Nanobody edits against a DUF5666 domain-containing protein

Target, a DUF5666 domain-containing protein: MTRHLLCLALLFGATASVQEQAQAVTTTQASIPGKGKYMGVIAKIDATKGVLGMKTKSGKPLMVKATAKTKVIIAGKPAKFSDLAVGDKIVVKGKLDKKKKVVIAALIASK

Starting nanobody, numbered sequentially along the chain: EVQLVESGGGLVQAGGSLRLSCVASGIGYNFEFAAWYRQPPGNERDWVATILGDSTYYADSVKGRFTVSRDNAKNTLYLQMNSLEPEDTATYYCWDIENDIWGQGTLVTVSS

Computed backbone of the complex, before any changes:
Amino acid sequence: MTRHLLCLALLFGATASVQEQAQAVTTTQASIPGKGKYMGVIAKIDATKGVLGMKTKSGKPLMVKATAKTKVIIAGKPAKFSDLAVGDKIVVKGKLDKKKKVVIAALIASK
Amino acid sequence: EVQLVESGGGLVQAGGSLRLSCVASGIGYNFEFAAWYRQPPGNERDWVATILGDSTYYADSVKGRFTVSRDNAKNTLYLQMNSLEPEDTATYYCWDIENDIWGQGTLVTVSS
Repeated sequence: MTRHLLCLALLFGATASVQEQAQAVTTTQASIPGKGKYMGVIAKIDATKGVLGMKTKSGKPLMVKATAKTKVIIAGKPAKFSDLAVGDKIVVKGKLDKKKKVVIAALIASK
Repeated sequence: EVQLVESGGGLVQAGGSLRLSCVASGIGYNFEFAAWYRQPPGNERDWVATILGDSTYYADSVKGRFTVSRDNAKNTLYLQMNSLEPEDTATYYCWDIENDIWGQGTLVTVSS
């Protein structure tokens, strides 16, 4: 019976990397003020109105509105809002309208 | 105000390599969602590569030869271009997607 060291590097590397990247990107990206970063999965979409609902990591619903200036990127290339689908994992950058609880998107990105 | 400045272009022989840089003004800037495009002489601007967080994407014509990366400490986006061909001759532009900011371009000329 034997040696029992150490899984230390795995614990720190995996968890810290994910949390650090998400939080660091959100907090340390403030060089261009006014936009938040929101990540989640599309739960519903209305392509005619340019509106989608996504479920964030915490499980909270978040409504997202696209405008004529919104950039939609799928697999690295410009795409149309209508190319997005329920179940897509997305990142949204935009301004939260706190009164209506909707994010006005500058960018919607999917894999 | 944020500005993007490309550099590292020039004349290179076919088969050679070149590294392009796109430097953002401002402290704490990070190229999280950014792309490289190129415009060959007399042609439309074509997509080259995109970085979206930890994911990278490439046009078929450059896949395996070009690599996009970033260095957060230097506010810099890179495009490493290997095995260059004359068809890679173009002005190369970086694009900050979420803020819709383009650089001014850097010319790459690949001679046969």

All structures and binding changes here are computed predictions, not measurements.

Step 1. Predicted affinity after the binder edits Gly28 to Tyr and Trp95 to Asp: sharply reduced. Gly28 in CDR1 has no steady target contact, while Trp95 in CDR3 rests against target Lys71. Asp could pair with that lysine, but gives up the broad ring that supports its aliphatic stem. The variant has no reliable pose, so the starting nanobody remains the working design.

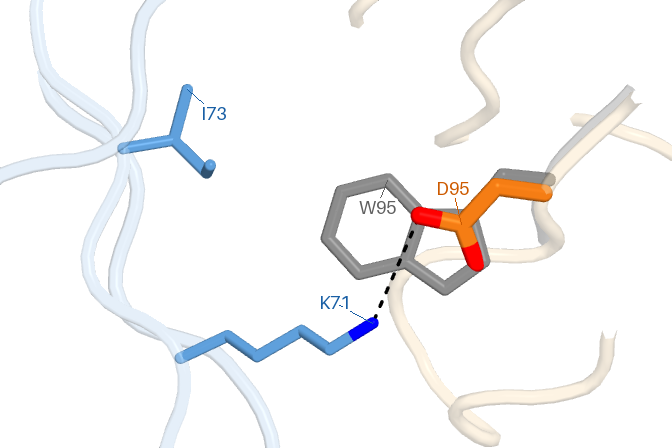
Trp95 to Asp near target Lys71 and Ile73, with the old side chain gray, the new one orange and target residues blue. Here and below, any dashes link polar atoms that lie close in one sampled model; the description keeps to bonds found in a majority of the models.

Step 2. Gly28 to Asp, Tyr29 to Ala and Glu98 to Leu bring a large predicted decline from the working design. Neither CDR1 residue touches the target steadily, but Glu98 in CDR3 lies against target Lys93 and Leu107 and forms a salt bridge with the lysine. Leu cannot supply that charge, a possible reason why no convincing complex emerges.

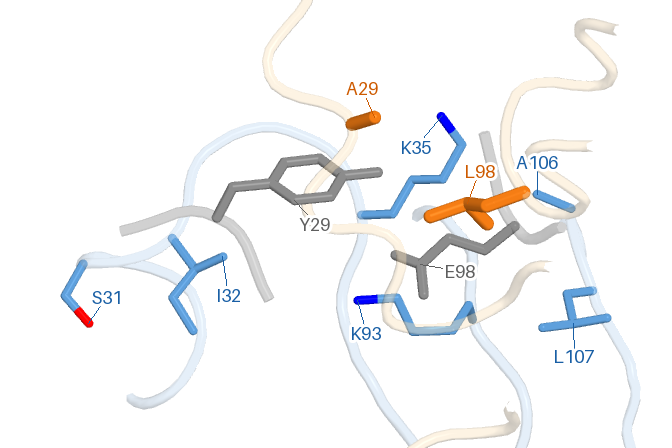
Glu98 to Leu and Tyr29 to Ala, with target Ile32, Lys93 and Leu107.

Step 3. With Thr50 to Ala and Tyr57 to His installed, the binder is expected to be far inferior. In CDR2, Thr50 touches target Gly76 and hydrogen-bonds to its backbone, while Tyr57 covers target Ala75 and Gly76. Ala has no hydroxyl and His offers a smaller ring, so both may loosen the hold on this loop. The pose becomes uncertain.

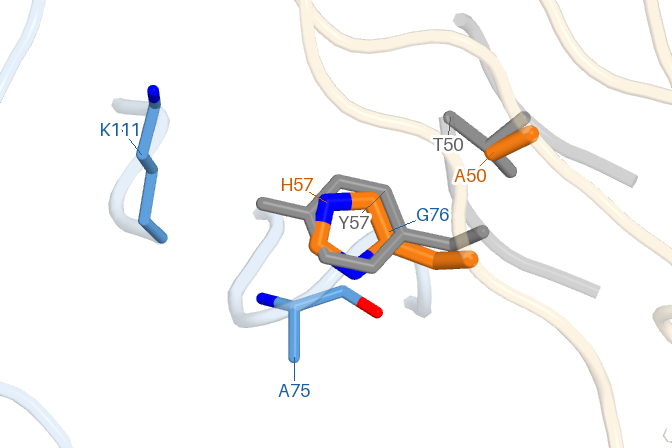
Tyr57 to His and Thr50 to Ala beside target Ala75 and Gly76.

Step 4. Predicted affinity after Asp54 to Gln, Tyr57 to Ser and Asn99 to Tyr: much reduced. Asp54 in CDR2 makes no lasting contact. Ser removes the ring over target Ala75 and Gly76, and Tyr puts bulk where Asn99 in CDR3 touches target Ile32 and hydrogen-bonds to target Lys35. With no dependable pose, these effects cannot be separated.

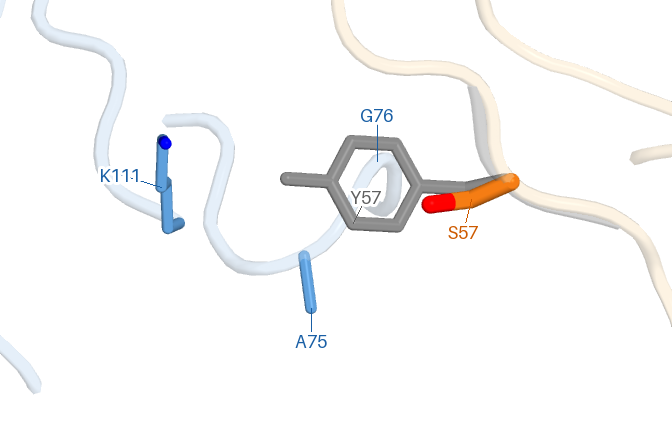
Tyr57 to Ser, overlaid on the earlier design's pose, near target Ala75 and Gly76.

Step 5. For Tyr29 to Ser, Asp54 to Ala and Ile97 to Pro, the prediction is a steep drop from the working design. Only Ile97, in CDR3, has steady contacts, against target Lys71 and Ile73. Pro shortens that hydrophobic reach and constrains the backbone, which may explain why the binder cannot be placed with confidence.

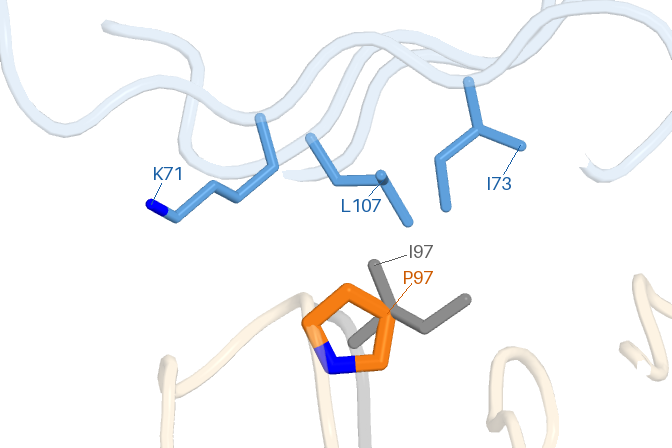
Ile97 to Pro with target Lys71, Ile73 and Leu107.

Step 6. With Glu32 to Ile and Ser55 to Lys, the nanobody is predicted to be a much poorer binder. Glu32 in CDR1 forms a salt bridge with target Lys37, and Ser55 in CDR2 only grazes target Lys111. Removing an acid and adding a base plausibly suits this lysine-rich surface badly, though no firm pose shows the result.

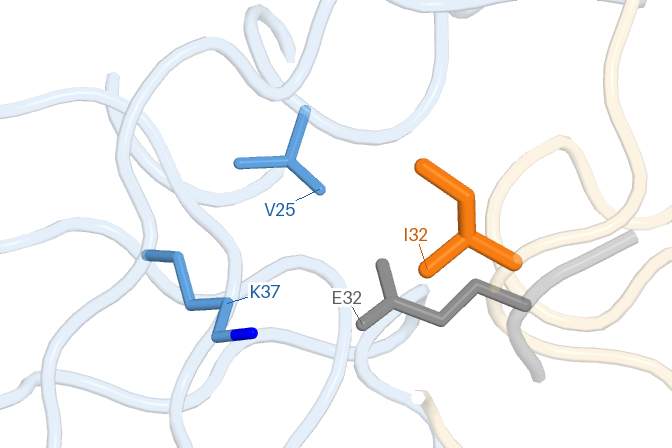
Binder Glu32 to Ile near target Val25 and Lys37.

Step 7. Expected affinity after Asp54 to Ile, Ser55 to Asp and Tyr57 to Ile: greatly reduced. An acid near target Lys111 looks complementary, but it arrives with the loss of the flat ring on target Ala75 and Gly76. Branched Ile may fit that exposed backbone less well. The binding geometry is left unresolved.

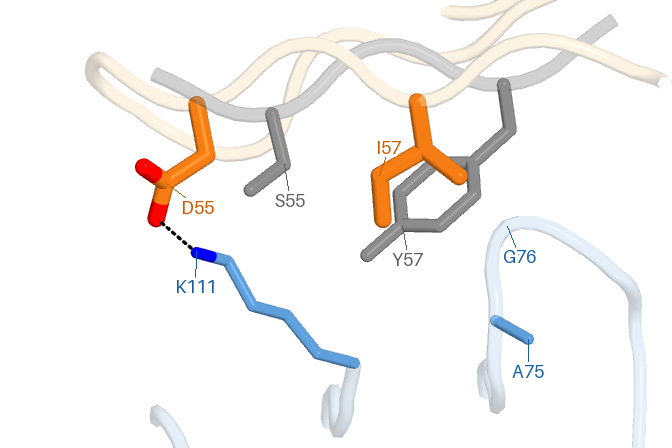
Tyr57 to Ile and Ser55 to Asp, with target Ala75, Gly76 and Lys111.

Step 8. Asp54 to Glu and Ile97 to Leu give a large computed decline from the working design, and no trustworthy pose. Both edits are conservative, and only Ile97 has target partners, Lys71 and Ile73. Its branching may matter, but the contacts do not explain a loss this large.

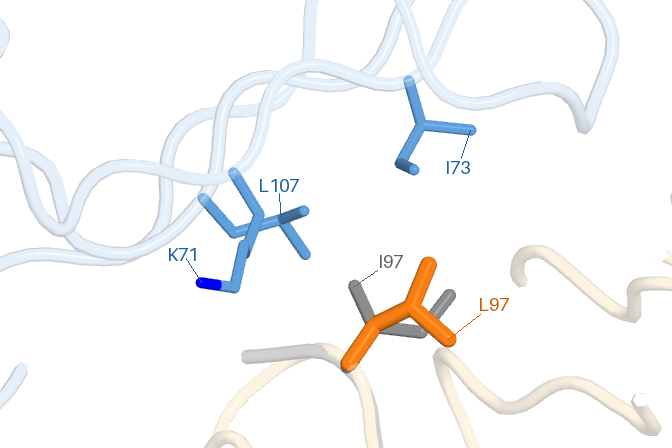
Ile97 to Leu among target Lys71, Ile73 and Leu107.

Step 9. With Asp54 to Gly and Asp100 to Asn installed, the binder is predicted to be superior. The pose shifts, and position 54 still makes no steady contact. In CDR3, Asn100 stays against target Lys71 but lacks the salt bridge that Asp made. These contacts do not account for the gain. Gly may let CDR2 turn more easily, but neither edit is tested alone. Both are carried into the working design.

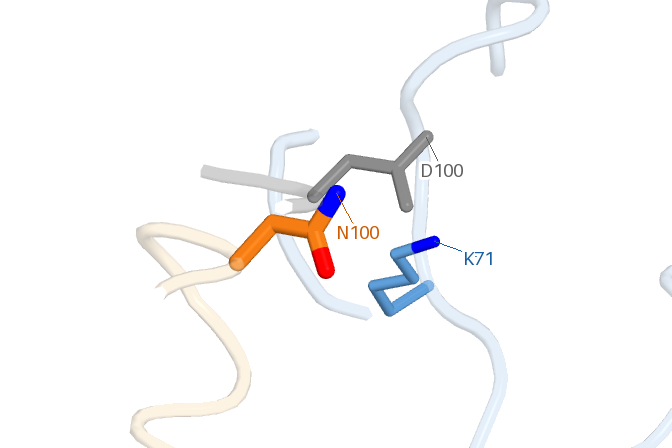
Asp100 to Asn beside target Lys71.

Step 10. Predicted affinity after Asn99 to Asp and Asn100 to Asp: reduced. The pose shifts again. Asp99 turns a hydrogen bond with target Lys35 into a salt bridge, and Asp100 restores the bridge to target Lys71. The charges match, so the contacts leave the decline unexplained; exposed ion pairs may return little once they displace water. The step 9 design stays.

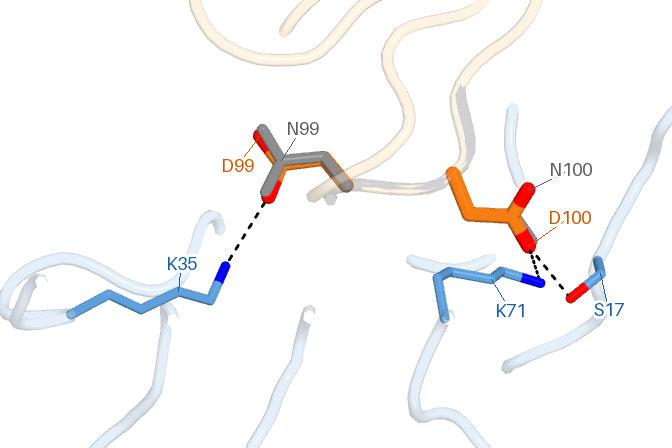
Asn100 to Asp and Asn99 to Asp near target Lys71 and Lys35, with the old binder overlaid on the new pose.

Step 11. Leu52 to Trp, Ser55 to Asp and Glu98 to Tyr put predicted binding far below the working design. Leu52 in CDR2 fits against target Ile73 and Ala109, where Trp may be too large. Tyr also removes the charge paired with target Lys93. Any benefit from Asp near target Lys111 is unknown, since no credible pose forms.

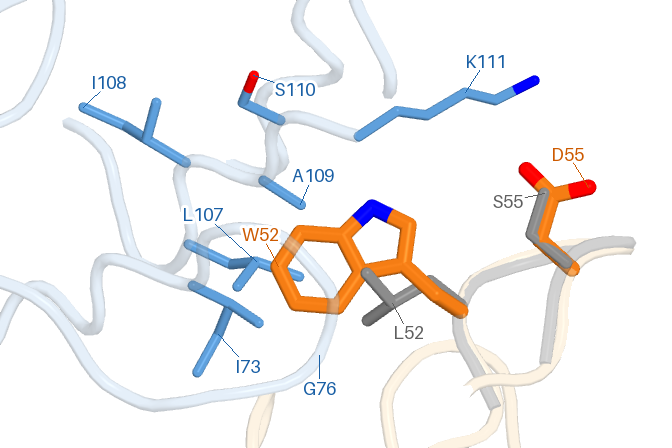
Leu52 to Trp and Ser55 to Asp, overlaid on the earlier design's pose, near target Ile73, Ala109 and Lys111.

Step 12. With Leu52 to Trp and Tyr57 to Gln, the binder is expected to be far weaker. Trp again brings bulk to target Ile73 and Ala109, while flexible, polar Gln replaces the ring over target Ala75 and Gly76. Either could unsettle CDR2, and the placement is again unreliable.

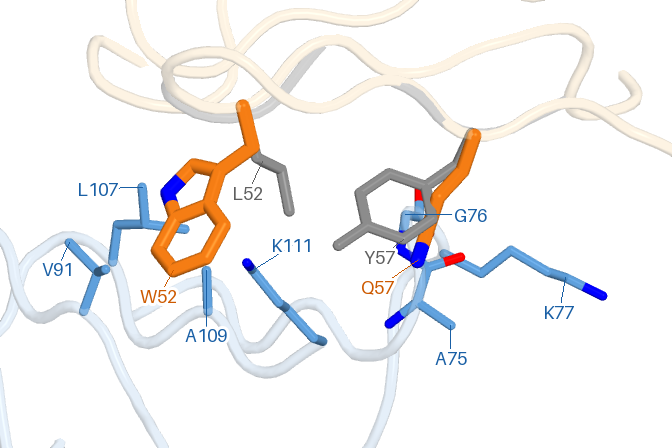
Leu52 to Trp and Tyr57 to Gln, overlaid on the earlier design's pose, with target Ala75, Gly76 and Ala109.

Step 13. Predicted affinity after Tyr29 to Leu, Asn99 to Asp and Asn100 to Asp: greatly improved. Tyr29 only brushes target Ile32, whereas Leu29 settles against it, joined by Asp99 and framework Val2. The two aspartates form salt bridges with target Lys35 and Lys71. This variant differs from step 10 only by Leu29, so that edit makes the difference in this background, probably by building a small hydrophobic cluster around target Ile32. All three edits enter the working design.

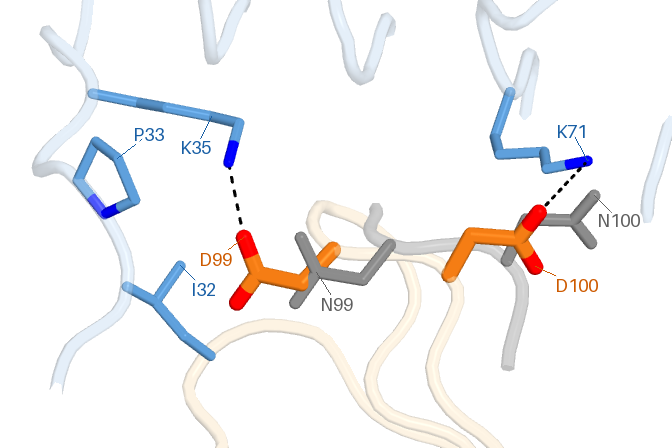
Asn99 to Asp and Asn100 to Asp, with target Ile32, Lys35 and Lys71.

Step 14. For Phe33 to Glu and Ile97 to Gly, the computed result is a large decline from the working design. Phe33 in CDR1 covers target Val91, Lys93 and Leu107, a largely nonpolar patch where a carboxylate would be costly to bury. Gly removes the side chain against target Lys71 and Ile73. Both edits plausibly hollow out the interface, and no clear pose survives.

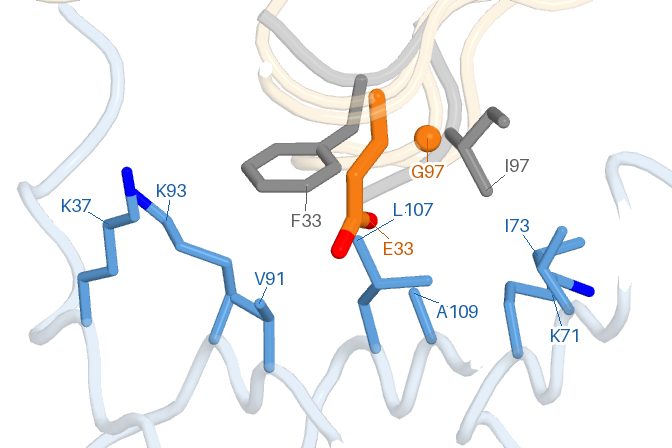
Phe33 to Glu and Ile97 to Gly, overlaid on the earlier design's pose, near target Ile73, Val91 and Leu107.

Step 15. With Ile27 to Val and Glu98 to Trp installed, the binder is predicted to be much inferior. Val shortens the CDR1 side chain that touches target Ser31. Trp cannot keep the salt bridge to target Lys93 and may crowd target Leu107. The complex is too uncertain to show new contacts.

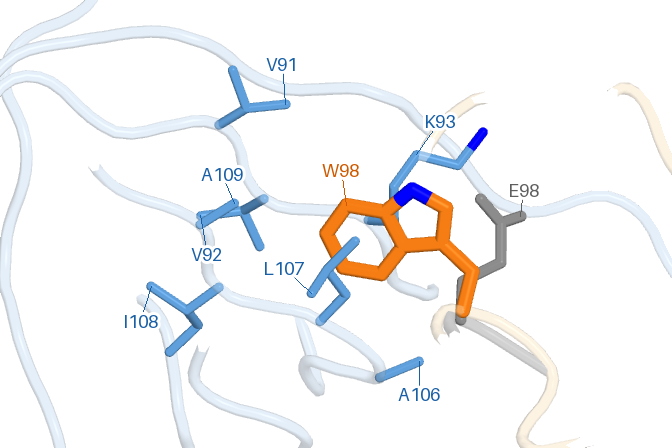
Glu98 to Trp, overlaid on the earlier design's pose, beside target Lys93 and Leu107.

Step 16. Modelled affinity after Thr50 to Ser and Asp99 to Asn: sharply reduced. Ser keeps a hydroxyl for the backbone of target Gly76 but loses the methyl group, which may help seat it. Asn gives up the charge facing target Lys35. These small changes leave no dependable pose, and their shares of the loss are unknown.

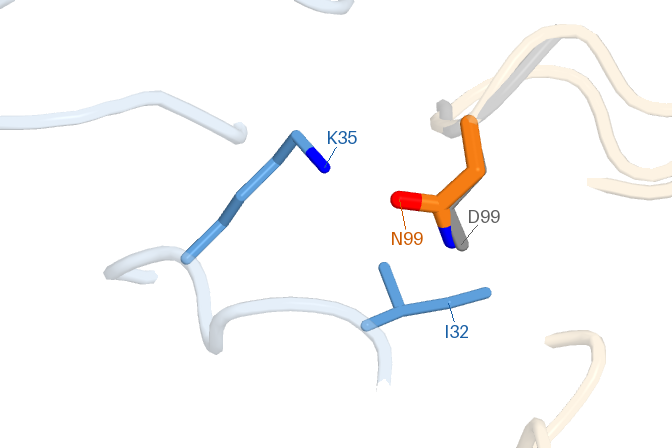
Asp99 to Asn, overlaid on the earlier design's pose, with target Ile32 and Lys35.

Step 17. Tyr57 to Ile and Ile97 to Trp produce a steep predicted fall from the working design, with no convincing placement. Ile removes the ring over target Ala75 and Gly76, and Trp enlarges the residue against target Lys71 and Ile73. Smaller, similar and larger replacements for Ile97 have all fared badly, suggesting a need for its particular shape, although each came with other edits.

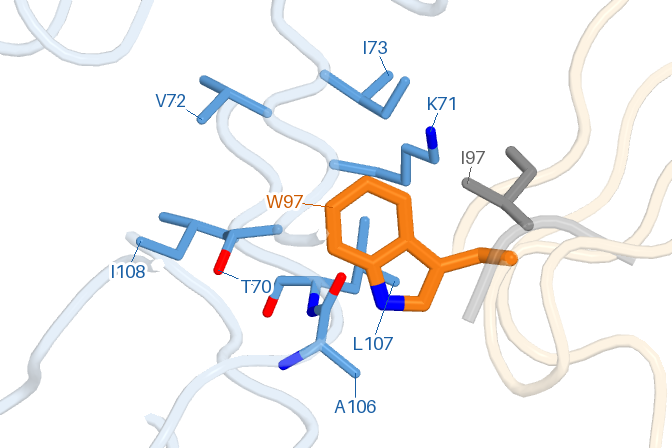
Ile97 to Trp, overlaid on the earlier design's pose, near target Lys71, Ile73 and Leu107.

Step 18. With Gly28 to Asp, Leu29 to Ala and Asp99 to Asn, the nanobody is expected to bind far less well. Here a pose remains. Asp28, like Gly, finds no steady partner. Ala29 and binder Val2 both lose touch with target Ile32, and Asn99 keeps only a hydrogen bond to target Lys35. The loss of the cluster fits the reading of step 13, though the other edits may contribute.

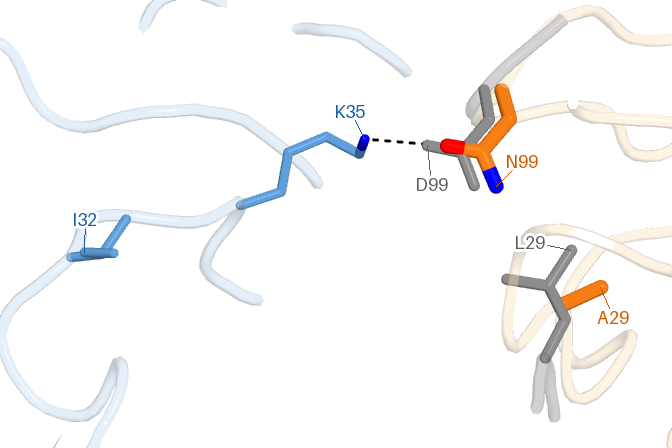
Asp99 to Asn and Leu29 to Ala, with target Ile32 and Lys35.

Step 19. Predicted affinity after Thr50 to Gln and Glu98 to Gln: much reduced. Gln50 may be too long for the close approach to target Gly76. Gln98 keeps nearly the shape of Glu but cannot form its salt bridge with target Lys93. No reliable pose is available to tell these explanations apart.

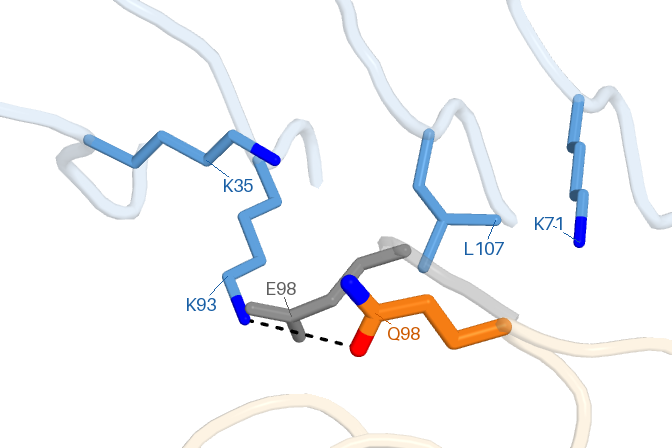
Glu98 to Gln with target Lys93 and Leu107.

The best design overall comes from step 13. It differs from the start by Tyr29 to Leu, Asp54 to Gly and Asn99 to Asp, with position 100 back at its original Asp. Its predicted binding is far better than the start's, and its modelled interface is moderately confident.

Final nanobody: EVQLVESGGGLVQAGGSLRLSCVASGIGLNFEFAAWYRQPPGNERDWVATILGGSTYYADSVKGRFTVSRDNAKNTLYLQMNSLEPEDTATYYCWDIEDDIWGQGTLVTVSS

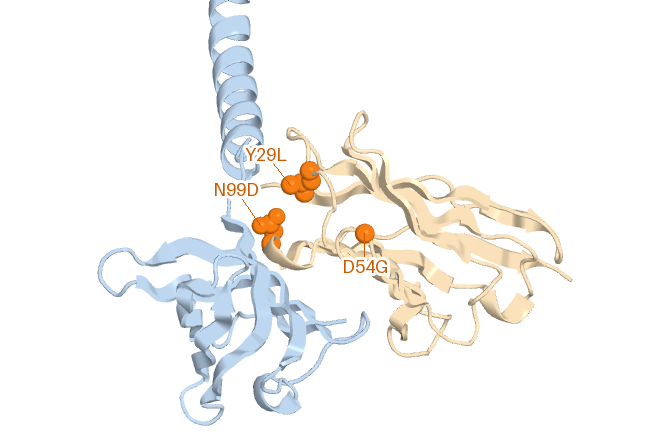
The final complex, with the target pale blue, the binder pale orange and side chains that differ from the start as orange spheres.

The predictions favor a binder that combines fitted hydrophobic contacts with acids facing the target's lysines. The clearest preference is for a medium aliphatic side chain, Leu29, joining binder Val2 around target Ile32. Across the target's strands, the favored design keeps aromatic Phe33 on Val91 and Leu107, aliphatic Leu52 and Ile97 on Ile73, and Trp95 on Lys71 and Pro78. At the target's Ala75 to Lys77 loop, it uses the rings of Tyr57 and framework Trp47, with hydrogen bonds from Thr50 and Trp47 to the Gly76 backbone.

Binder Glu32, Glu98, Asp99 and Asp100 pair with target Lys37, Lys93, Lys35 and Lys71, respectively. Charge matching alone is not enough, since the last two acids appear together in an improved design only alongside Leu29. Gly54 is retained without a steady contact.

The predictions disfavor variants that remove the acids at binder positions 32 and 98, lose the rings at 33, 57 and 95, enlarge Leu52, or reshape Thr50 and Ile97. These cautions are tentative at any single position, because every such edit came with others.